Antibody variants against an archaeal peptidyl-prolyl cis-trans isomerase C

This site on an archaeal peptidyl-prolyl cis-trans isomerase C posed a mixed chemical problem. Lysines, with charged tips on greasy stems, lay alongside aromatic and aliphatic side chains, histidines and acids. A binder had to cover the nonpolar surface while finding partners for any polar groups it took out of water.

Target sequence: MVKSVNAAHILVNKEDDAKKIMDRLEKGEDFEALAKRFSKCPSGKKGGNLGWFGKGDMVREFDEACFNGKKGDVIGPVKTEFGYHVILIKDQK

Starting antibody Fv: VH: QITLKESGPTLVKPTQTLTLTCTFSGFSLTSSRIEISWIRQPPGKALEWLASIDGEDIKGNNPSLKSRLTVTKDTSKNQVVLTMTNMDPVDTATYYCARTVDRLVQQYASDIWGQGTLVTVSS VL: DIQMTQSPSSLSTSVGDRVTITCRASQDISLFLAWYQQKPGKAPKLLIYAAYKLQSGVASRFSGSGSGTDFTFTISSLQPEDVATYFCQQMTSTPRTFGQGTKLEIK

Here is the predicted structure of the unmutated complex.
């Protein structure tokens, strides 16, 4: 049972933009660099890094995606009230 | 109980360097989800965001103030220090430090503020 | 830098009235907006975060709405203790700029 997740994310306004970011990640581009360039979230200046968080610490859709994921997963697009997220699961415990 | 308090000189002459210390208690500055921000307010005017530093030493600054600002922290003392060079009478303001937190994804806000310290720059 | 334009700059109204203050961002900031109340001689106090979410301990007569570039702050029924200056702040990027403020007074 996963109790904590370490994740990073990239937030964009449009679903198509999130899909394009997913494609660039698949082609080997660096997640932190893409986050710094494209993320609309304050965490973007920090490479999208959120650090460790527990279940229920994030908005529901984001939290569910993270806790259903596995280390190394790139999950997205995930829609929240803020827009569309691309999520990297960095670690879990 | 979470508190922040600004300390430093209240009178500075033009061209001098201002050093202000924010001493906080009730939380640790160890995570990228918590920042200490410096904000100033000239008398009767709008708030101006100056700089920030988070628990992982990631810094932000207001580019309109060029390289005049330096922000550092000493986590063993629960302190954040703002240094502002080449002070001018237009920099007369109340200087605040505030805790900025990400409670849930993208729910950033400055939820706890110090009481502020008035810094006057005059001959 | 993202400019925040607040309207009106000052407002005088009666106890019990509905108060509306607007804030416009120069570019899309999603829901990354906070509202603060500042009484004379005091530090700002957080009222609303994420454009519409009420900070713990804040009276329910305060509310916020909007997303993107256009935001509204509302006091449903003005009370005497609400006399203050109100500020919006964008939280999406640094510098985390403030609106110029709205000074609220009672007639």
């Amino acid at each position: 049972m996963v109790k904590s997740v370490n994740a990073a994310h990239i937030l964009v306004n449009k679903e198509d933009d999130a899909k394009k970011i997913m494609d660039r990640l698949e082609k080997g581009e660096d997640f932190e660099a893409l986050a710094k360039r494209f993320s609309k979230c304050p965490s973007g200046k920090k490479g999208g890094n959120l650090g460790w968080f527990g279940k229920g610490d994030m908005v529901r859709e984001f939290d569910e995606a993270c806790f259903n994921g596995k280390k190394g997963d790139v999950i997205g697009p995930v829609k929240t009230e803020f827009g569309y997220h691309v999520i990297l699961i960095k670690d879990q415990k | 109980q979470i508190t922040l308090k600004e300390s430093g000189p209240t009178l500075v002459k033009p061209t001098q360097t201002l050093t202000l210390t924010c001493t906080f208690s009730g939380f640790s500055l160890t995570s990228s989800r918590i920042e200490i921000s410096w904000i100033r307010q000239p008398p009767g005017k709008a708030l101006e965001w100056l700089a920030s530093i988070d628990g992982e030493d990631i810094k932000g600054n207001n580019p309109s103030l060029k390289s005049r600002l330096t922000v550092t922290k000493d986590t063993s003392k629960n302190q954040v220090v703002l240094t502002m060079t080449n002070m001018d009478p237009v920099d007369t303001a109340t200087y605040y430090c505030a805790r900025t937190v990400d409670r849930l994804v993208q729910q950033y806000a400055s939820d706890i503020w110090g009481q502020g310290t008035l810094v006057t720059v005059s001959s | 830098d993202i400019q925040m334009t607040q309207s009106p700059s000052s407002l005088s109204t009666s106890v019990g009235d509905r108060v509306t203050i607007t804030c416009r961002a120069s570019q899309d900031i999603s829901l990354f907006l906070a509202w603060y109340q500042q009484k004379p001689g005091k530090a700002p106090k957080l009222l609303i975060y994420a454009a519409y979410k009420l900070q713990s301990g804040v009276a329910s007569r305060f509310s916020g709405s909007g997303s993107g570039t256009d935001f509204t702050f509302t006091i449903s029924s003005l009370q005497p203790e609400d006399v203050a200056t109100y500020f919006c702040q964008q939280m999406t990027s640094t510098p985390r700029t403030f609106g110029q403020g709205t000074k609220l007074e009672i007639k």

Every structure and binding outcome here was computed, and none was measured. Binder residues carry VH or VL, and unprefixed residues belong to the target. Numbering is sequential along each chain and follows no antibody scheme.

Round 1 made VL M91L in CDR-L3, where the methionine only grazed P42. Predicted affinity was at parity with the start, which remained the current lead. Leucine grazed P42 too, and VL T94 picked up a hydrogen bond to K45. So marginal a contact probably could not distinguish similar nonpolar side chains.

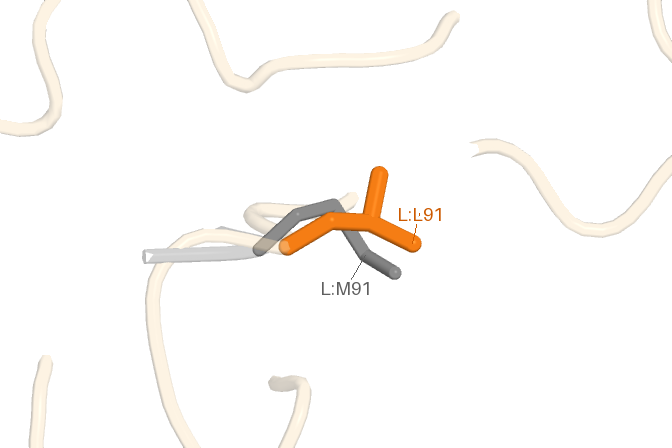
VL M91L, with the old side chain gray and the new one orange; target residues, blue in the close-ups, are too distant to be drawn here. These views use one predicted model apiece and draw its polar contacts as dashes; a bond that most other predictions lack is treated as absent in the text.

Round 2 combined VH D54Q, VH Q107V and VL M91F. The aspartate had formed a salt bridge with K46, the glutamine had rested on F82, and the methionine had brushed P42. Against the current lead, the variant was computed to be worse. It could not be placed reliably on the target, so no new contacts could be read. Losing the charge beside K46 was a plausible cause, though not isolated.

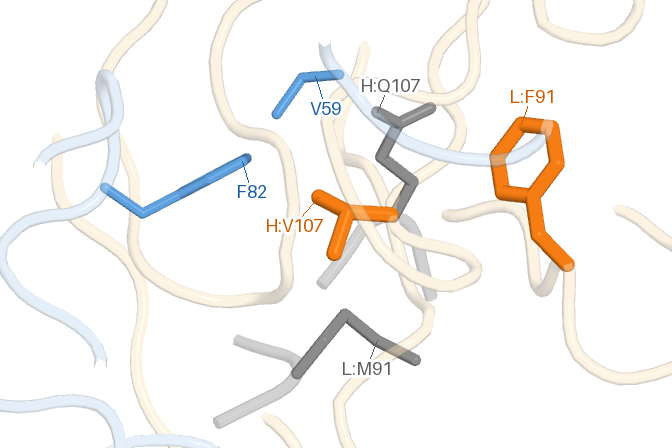
VH Q107V and VL M91F, with target V59 and F82.

Round 3 made VH D54R alone, replacing that CDR-H2 partner of K46. With this mutation, the binder was expected to bind less tightly. Again no dependable binding mode emerged. Arginine would set a positive charge against the lysine, probably turning attraction into repulsion.

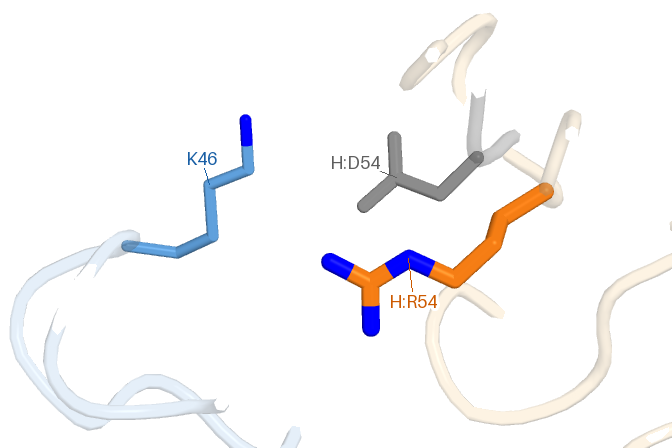
VH D54R, with target K46.

Round 4 made VL A50M in CDR-L2, where alanine had no consistent contact. The predicted effect on binding was neutral, and the mutation was not kept. Methionine reached F82 and VH R33 bonded to the L50 backbone, while CDR-H3 shifted, gaining V59 but releasing D57 and C41. Gains and losses may have cancelled.

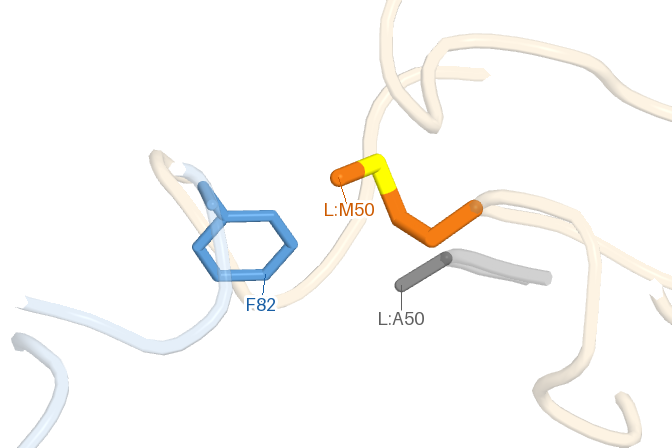
VL A50M, with target F82.

Round 5 paired VH S32V in CDR-H1 with VL T92L in CDR-L3. The serine had hydrogen-bonded to K46 through its own backbone, and the threonine had bonded to the backbone of K40. Incorporating both was predicted to boost affinity greatly, and the variant became the current lead.

Valine kept the backbone bond and added packing against K46 and L50, while leucine lay against C41 and P42. VH R33 engaged L50 and the W52 backbone, although VL D28 and VL S30 lost their hydrogen bonds. Covering nonpolar surface that small hydroxyl side chains had left open probably helped, but neither mutation could be credited alone.

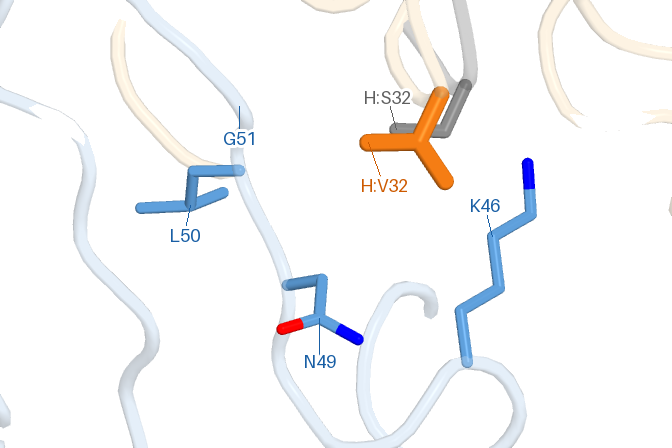
VH S32V, with target K46, N49, L50 and G51.

Round 6 introduced VH V105W, VH Q106H and VL L31W. The valine had touched M58 and F62, and the leucine E81 and F82. In this model of the current lead, the glutamine hydrogen-bonded to H9 and S43 beside C41 and P42. The variant's modelled bond with the target was weaker than the current lead's.

VH W105 spread across the pocket lined by H9, M58, F62 and H85, and VL W31 met L11 and F82. However, VH H106 touched only F82, and the salt bridge from VL K53 to E81 disappeared. The added bulk apparently did not repay the lost polar contacts.

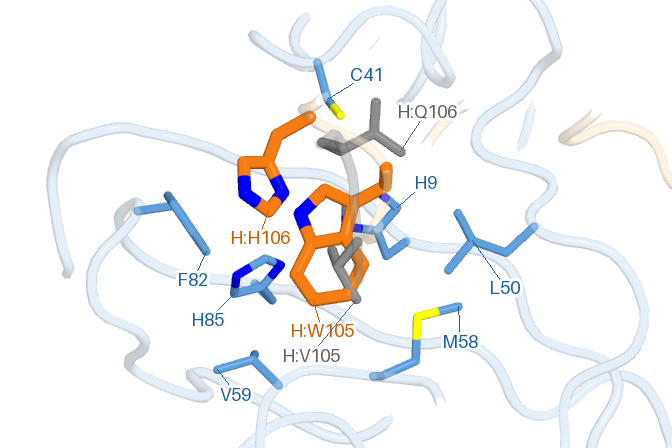
VH V105W and VH Q106H, with target H9, C41, M58, F82 and H85.

Round 7 made VH R33L, VH E35K and VH L104T. The arginine had bonded to the L50 and W52 backbones, the glutamate had paired with K46, and the leucine had touched D57 and M58. The result was a large loss of predicted affinity, with no trustworthy placement of the binder. Charge reversal beside K46 was a likely contributor, as in round 3, but the other mutations could have shared the blame.

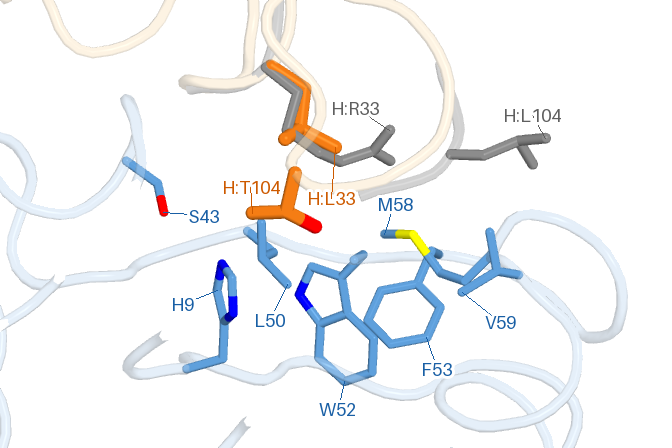
VH L104T and VH R33L laid onto the earlier design's pose, with target residues including L50, W52, F53 and M58.

Round 8 made VH I58F in CDR-H2, where isoleucine leaned on K46. Compared with the current lead, it was computed to be better and was carried forward. Phenylalanine contacted both K45 and K46, and VH E56 gained a hydrogen bond to N49. The broad ring probably covered the lysines' hydrocarbon stems more fully.

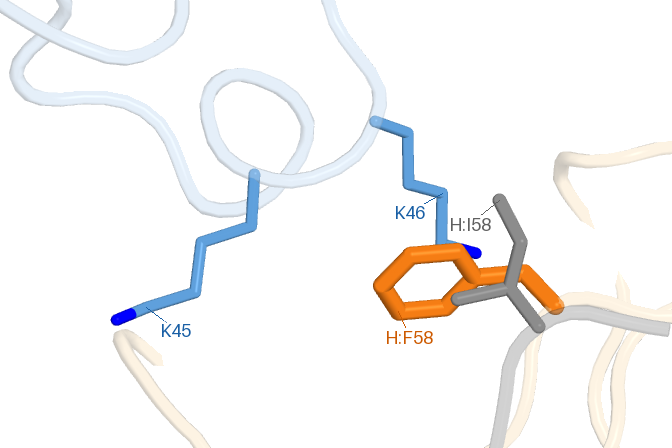
VH I58F, with target K45 and K46.

Round 9 made VH V32L, where valine now nestled against K46, N49 and L50. With leucine, the binder was expected to bind less tightly. The backbone bond to K46 survived, but packing on that lysine went, as did the hydrogen bonds from VH R33 and VH E56. The longer side chain seemed to fit poorly and unsettle its neighbors.

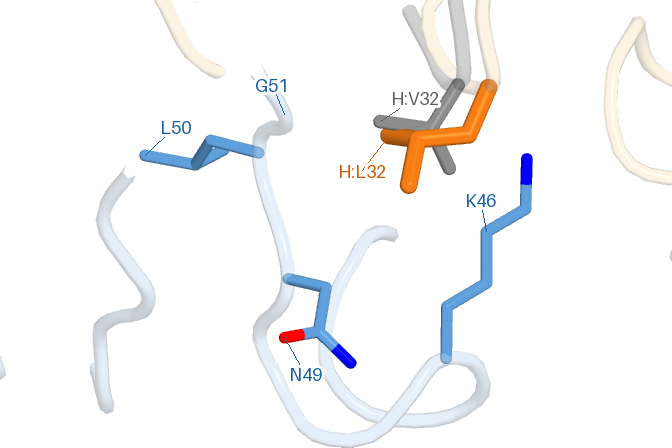
VH V32L, with target K46, N49, L50 and G51.

Round 10 made VH F58D, replacing the ring that lay across K45 and K46. The computed effect on binding was detrimental. Aspartate touched K46 without forming a salt bridge and did not reach K45. Despite the nearby positive charges, this position appeared to reward nonpolar coverage.

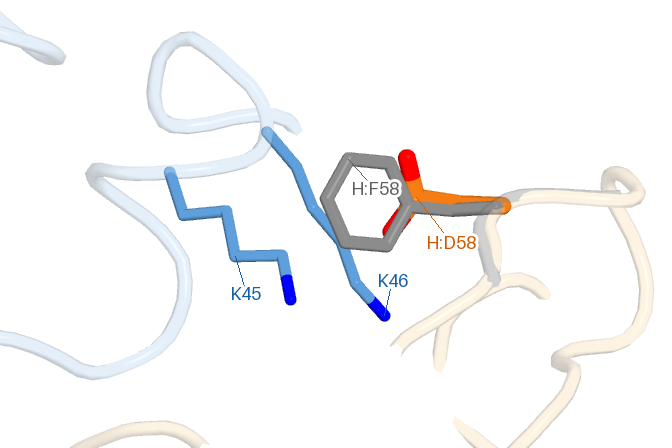
VH F58D, with target K45 and K46.

Round 11 combined VH G60E, VH Q106D and VH Y108L. The glycine had made no stable contact, the glutamine now lay against C41 and F82, and the tyrosine covered P42. Incorporating them was predicted to raise affinity, and the variant became the current lead.

VH E60 formed a salt bridge with K45. VH D106 hydrogen-bonded to H9 and to the side chain and backbone of S43, while VH L108 stayed on P42. VH L104 and VH V105 reached F82, though VH V32 and VH R33 lost hydrogen bonds. Well-partnered carboxylates were a likely source of the gain, but their separate contributions were unresolved.

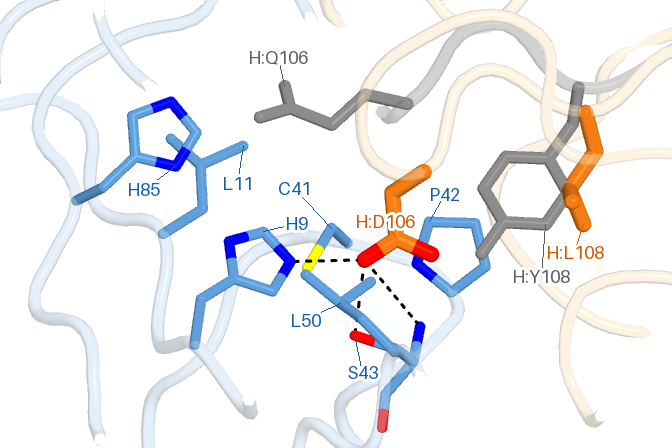
VH Q106D and VH Y108L, with target residues including H9, C41, P42 and S43.

Round 12 made VH E56N, where glutamate hydrogen-bonded to N49. Modelled binding was about as strong as in the current lead, which was retained. Asparagine scarcely reached N49, but VH V32 and VH R33 recovered bonds to K46 and L50 respectively, perhaps compensating.

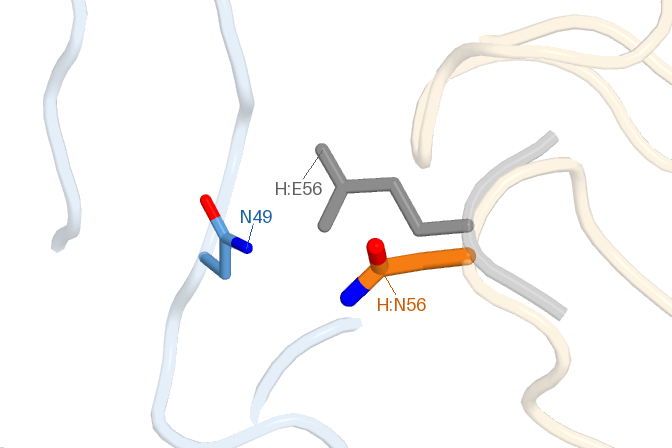
VH E56N, with target N49.

Round 13 made VH R33Y, VL F32I and VL L92I. The arginine had lain along L50, F53 and M58, the phenylalanine on C41 and P42, and the leucine on C41. Predicted affinity fell steeply. Tyrosine merely skimmed L50 and W52, VL I32 kept only P42, and VL I92 moved to K40. The VH E56 hydrogen bond and VL K53 salt bridge also went. Thinner packing in both chains offered a reasonable explanation.

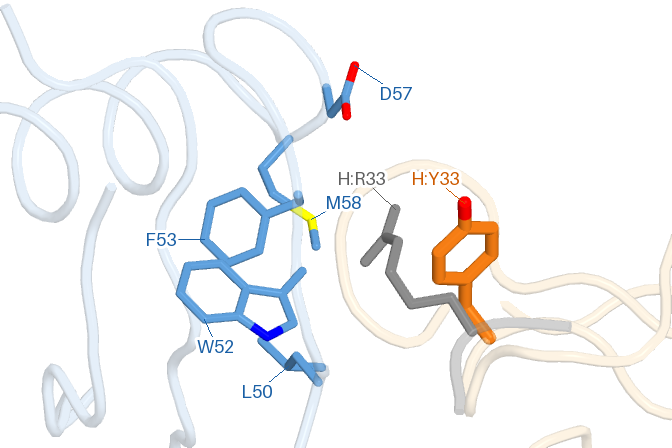
VH R33Y, with target L50, W52, F53, D57 and M58.

Round 14 made VH E60S, VH L104S and VH V105N. The glutamate had paired with K45, the leucine had touched F82, and the valine had sat among H9, F62, F82 and H85. The variant was computed to be roughly equivalent to the current lead and was not adopted.

The K45 salt bridge vanished, but VH S104 bonded to the D57 and V59 backbones. VH N105 also bonded to the V59 backbone while contacting M58 and F62, and VH R33 paired with D57. These polar contacts may have offset what was lost.

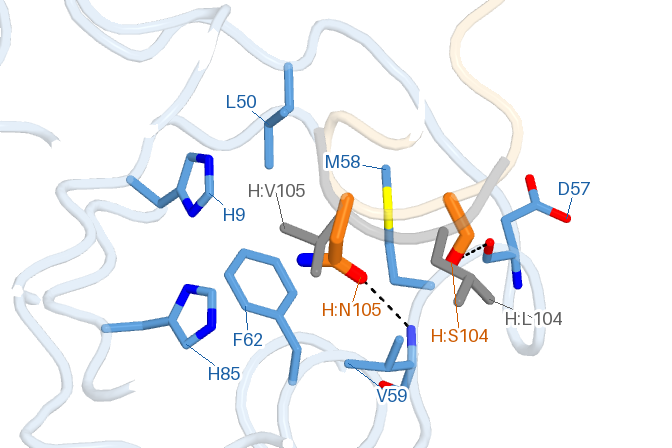
VH V105N and VH L104S, with target residues including D57, M58, V59 and F62.

Round 15 made VH V32M, VH D54S and VH F58D. All the old residues had met K46, the aspartate by a salt bridge and the others by packing. With these mutations, the binder was expected to bind far less tightly. Methionine contacted N49, L50 and G51 but left K46, and serine found no lasting partner. VH D58 now paired with K46, while VH E35 no longer did. A relocated acid seemed unable to replace the original setting of that lysine.

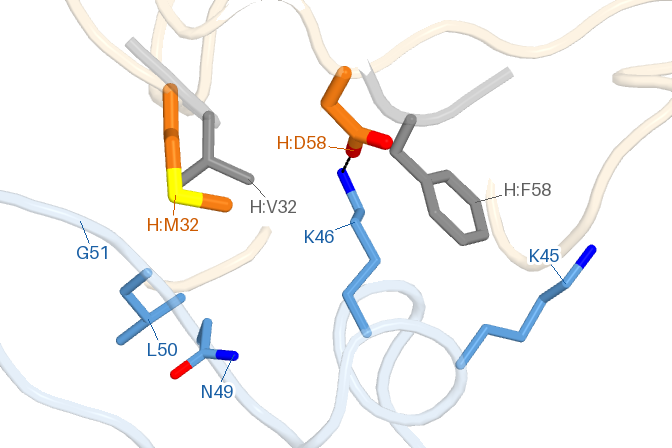
VH V32M and VH F58D, with target K45, K46, N49, L50 and G51.

The best design overall was the round 11 variant, carrying VH S32V, VH I58F, VH G60E, VH Q106D, VH Y108L and VL T92L. It was predicted to bind far better than the start, with a confidently modelled interface.

Its sequence: VH: QITLKESGPTLVKPTQTLTLTCTFSGFSLTSVRIEISWIRQPPGKALEWLASIDGEDFKENNPSLKSRLTVTKDTSKNQVVLTMTNMDPVDTATYYCARTVDRLVDQLASDIWGQGTLVTVSS VL: DIQMTQSPSSLSTSVGDRVTITCRASQDISLFLAWYQQKPGKAPKLLIYAAYKLQSGVASRFSGSGSGTDFTFTISSLQPEDVATYFCQQMLSTPRTFGQGTKLEIK

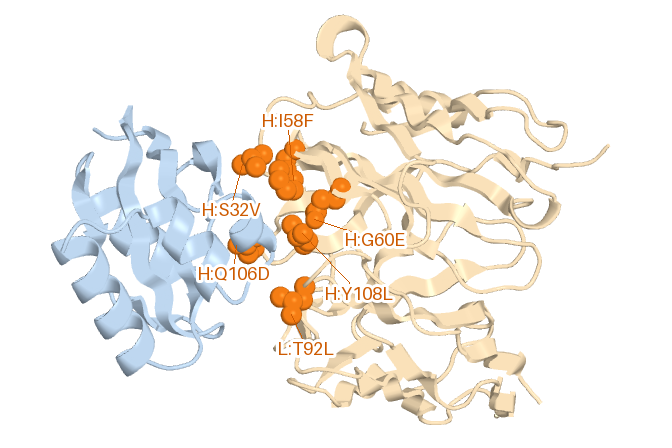
The whole final complex, with the target pale blue, the binder pale orange and side chains that differ from the start as orange spheres.

Above all, the predictions favored enclosing K46, with acids at VH 35 and VH 54 for its charge, a compact valine at VH 32, and an aromatic ring at VH 58 that also reached K45. On evidence from grouped mutations, they favored arginine at VH 33 along L50, aspartate at VH 106 facing H9 and S43, and phenylalanine at VL 32 with leucine at VL 92 over the C41 and P42 patch. There was more latitude at VH 56 and VL 50, and for leucine at VL 91. Small polar residues were tolerated together at VH 60, VH 104 and VH 105. The predictions argued against positive charge beside K46, longer side chains at VH 32, aspartate at VH 58, and added aromatic bulk that came at the cost of polar contacts.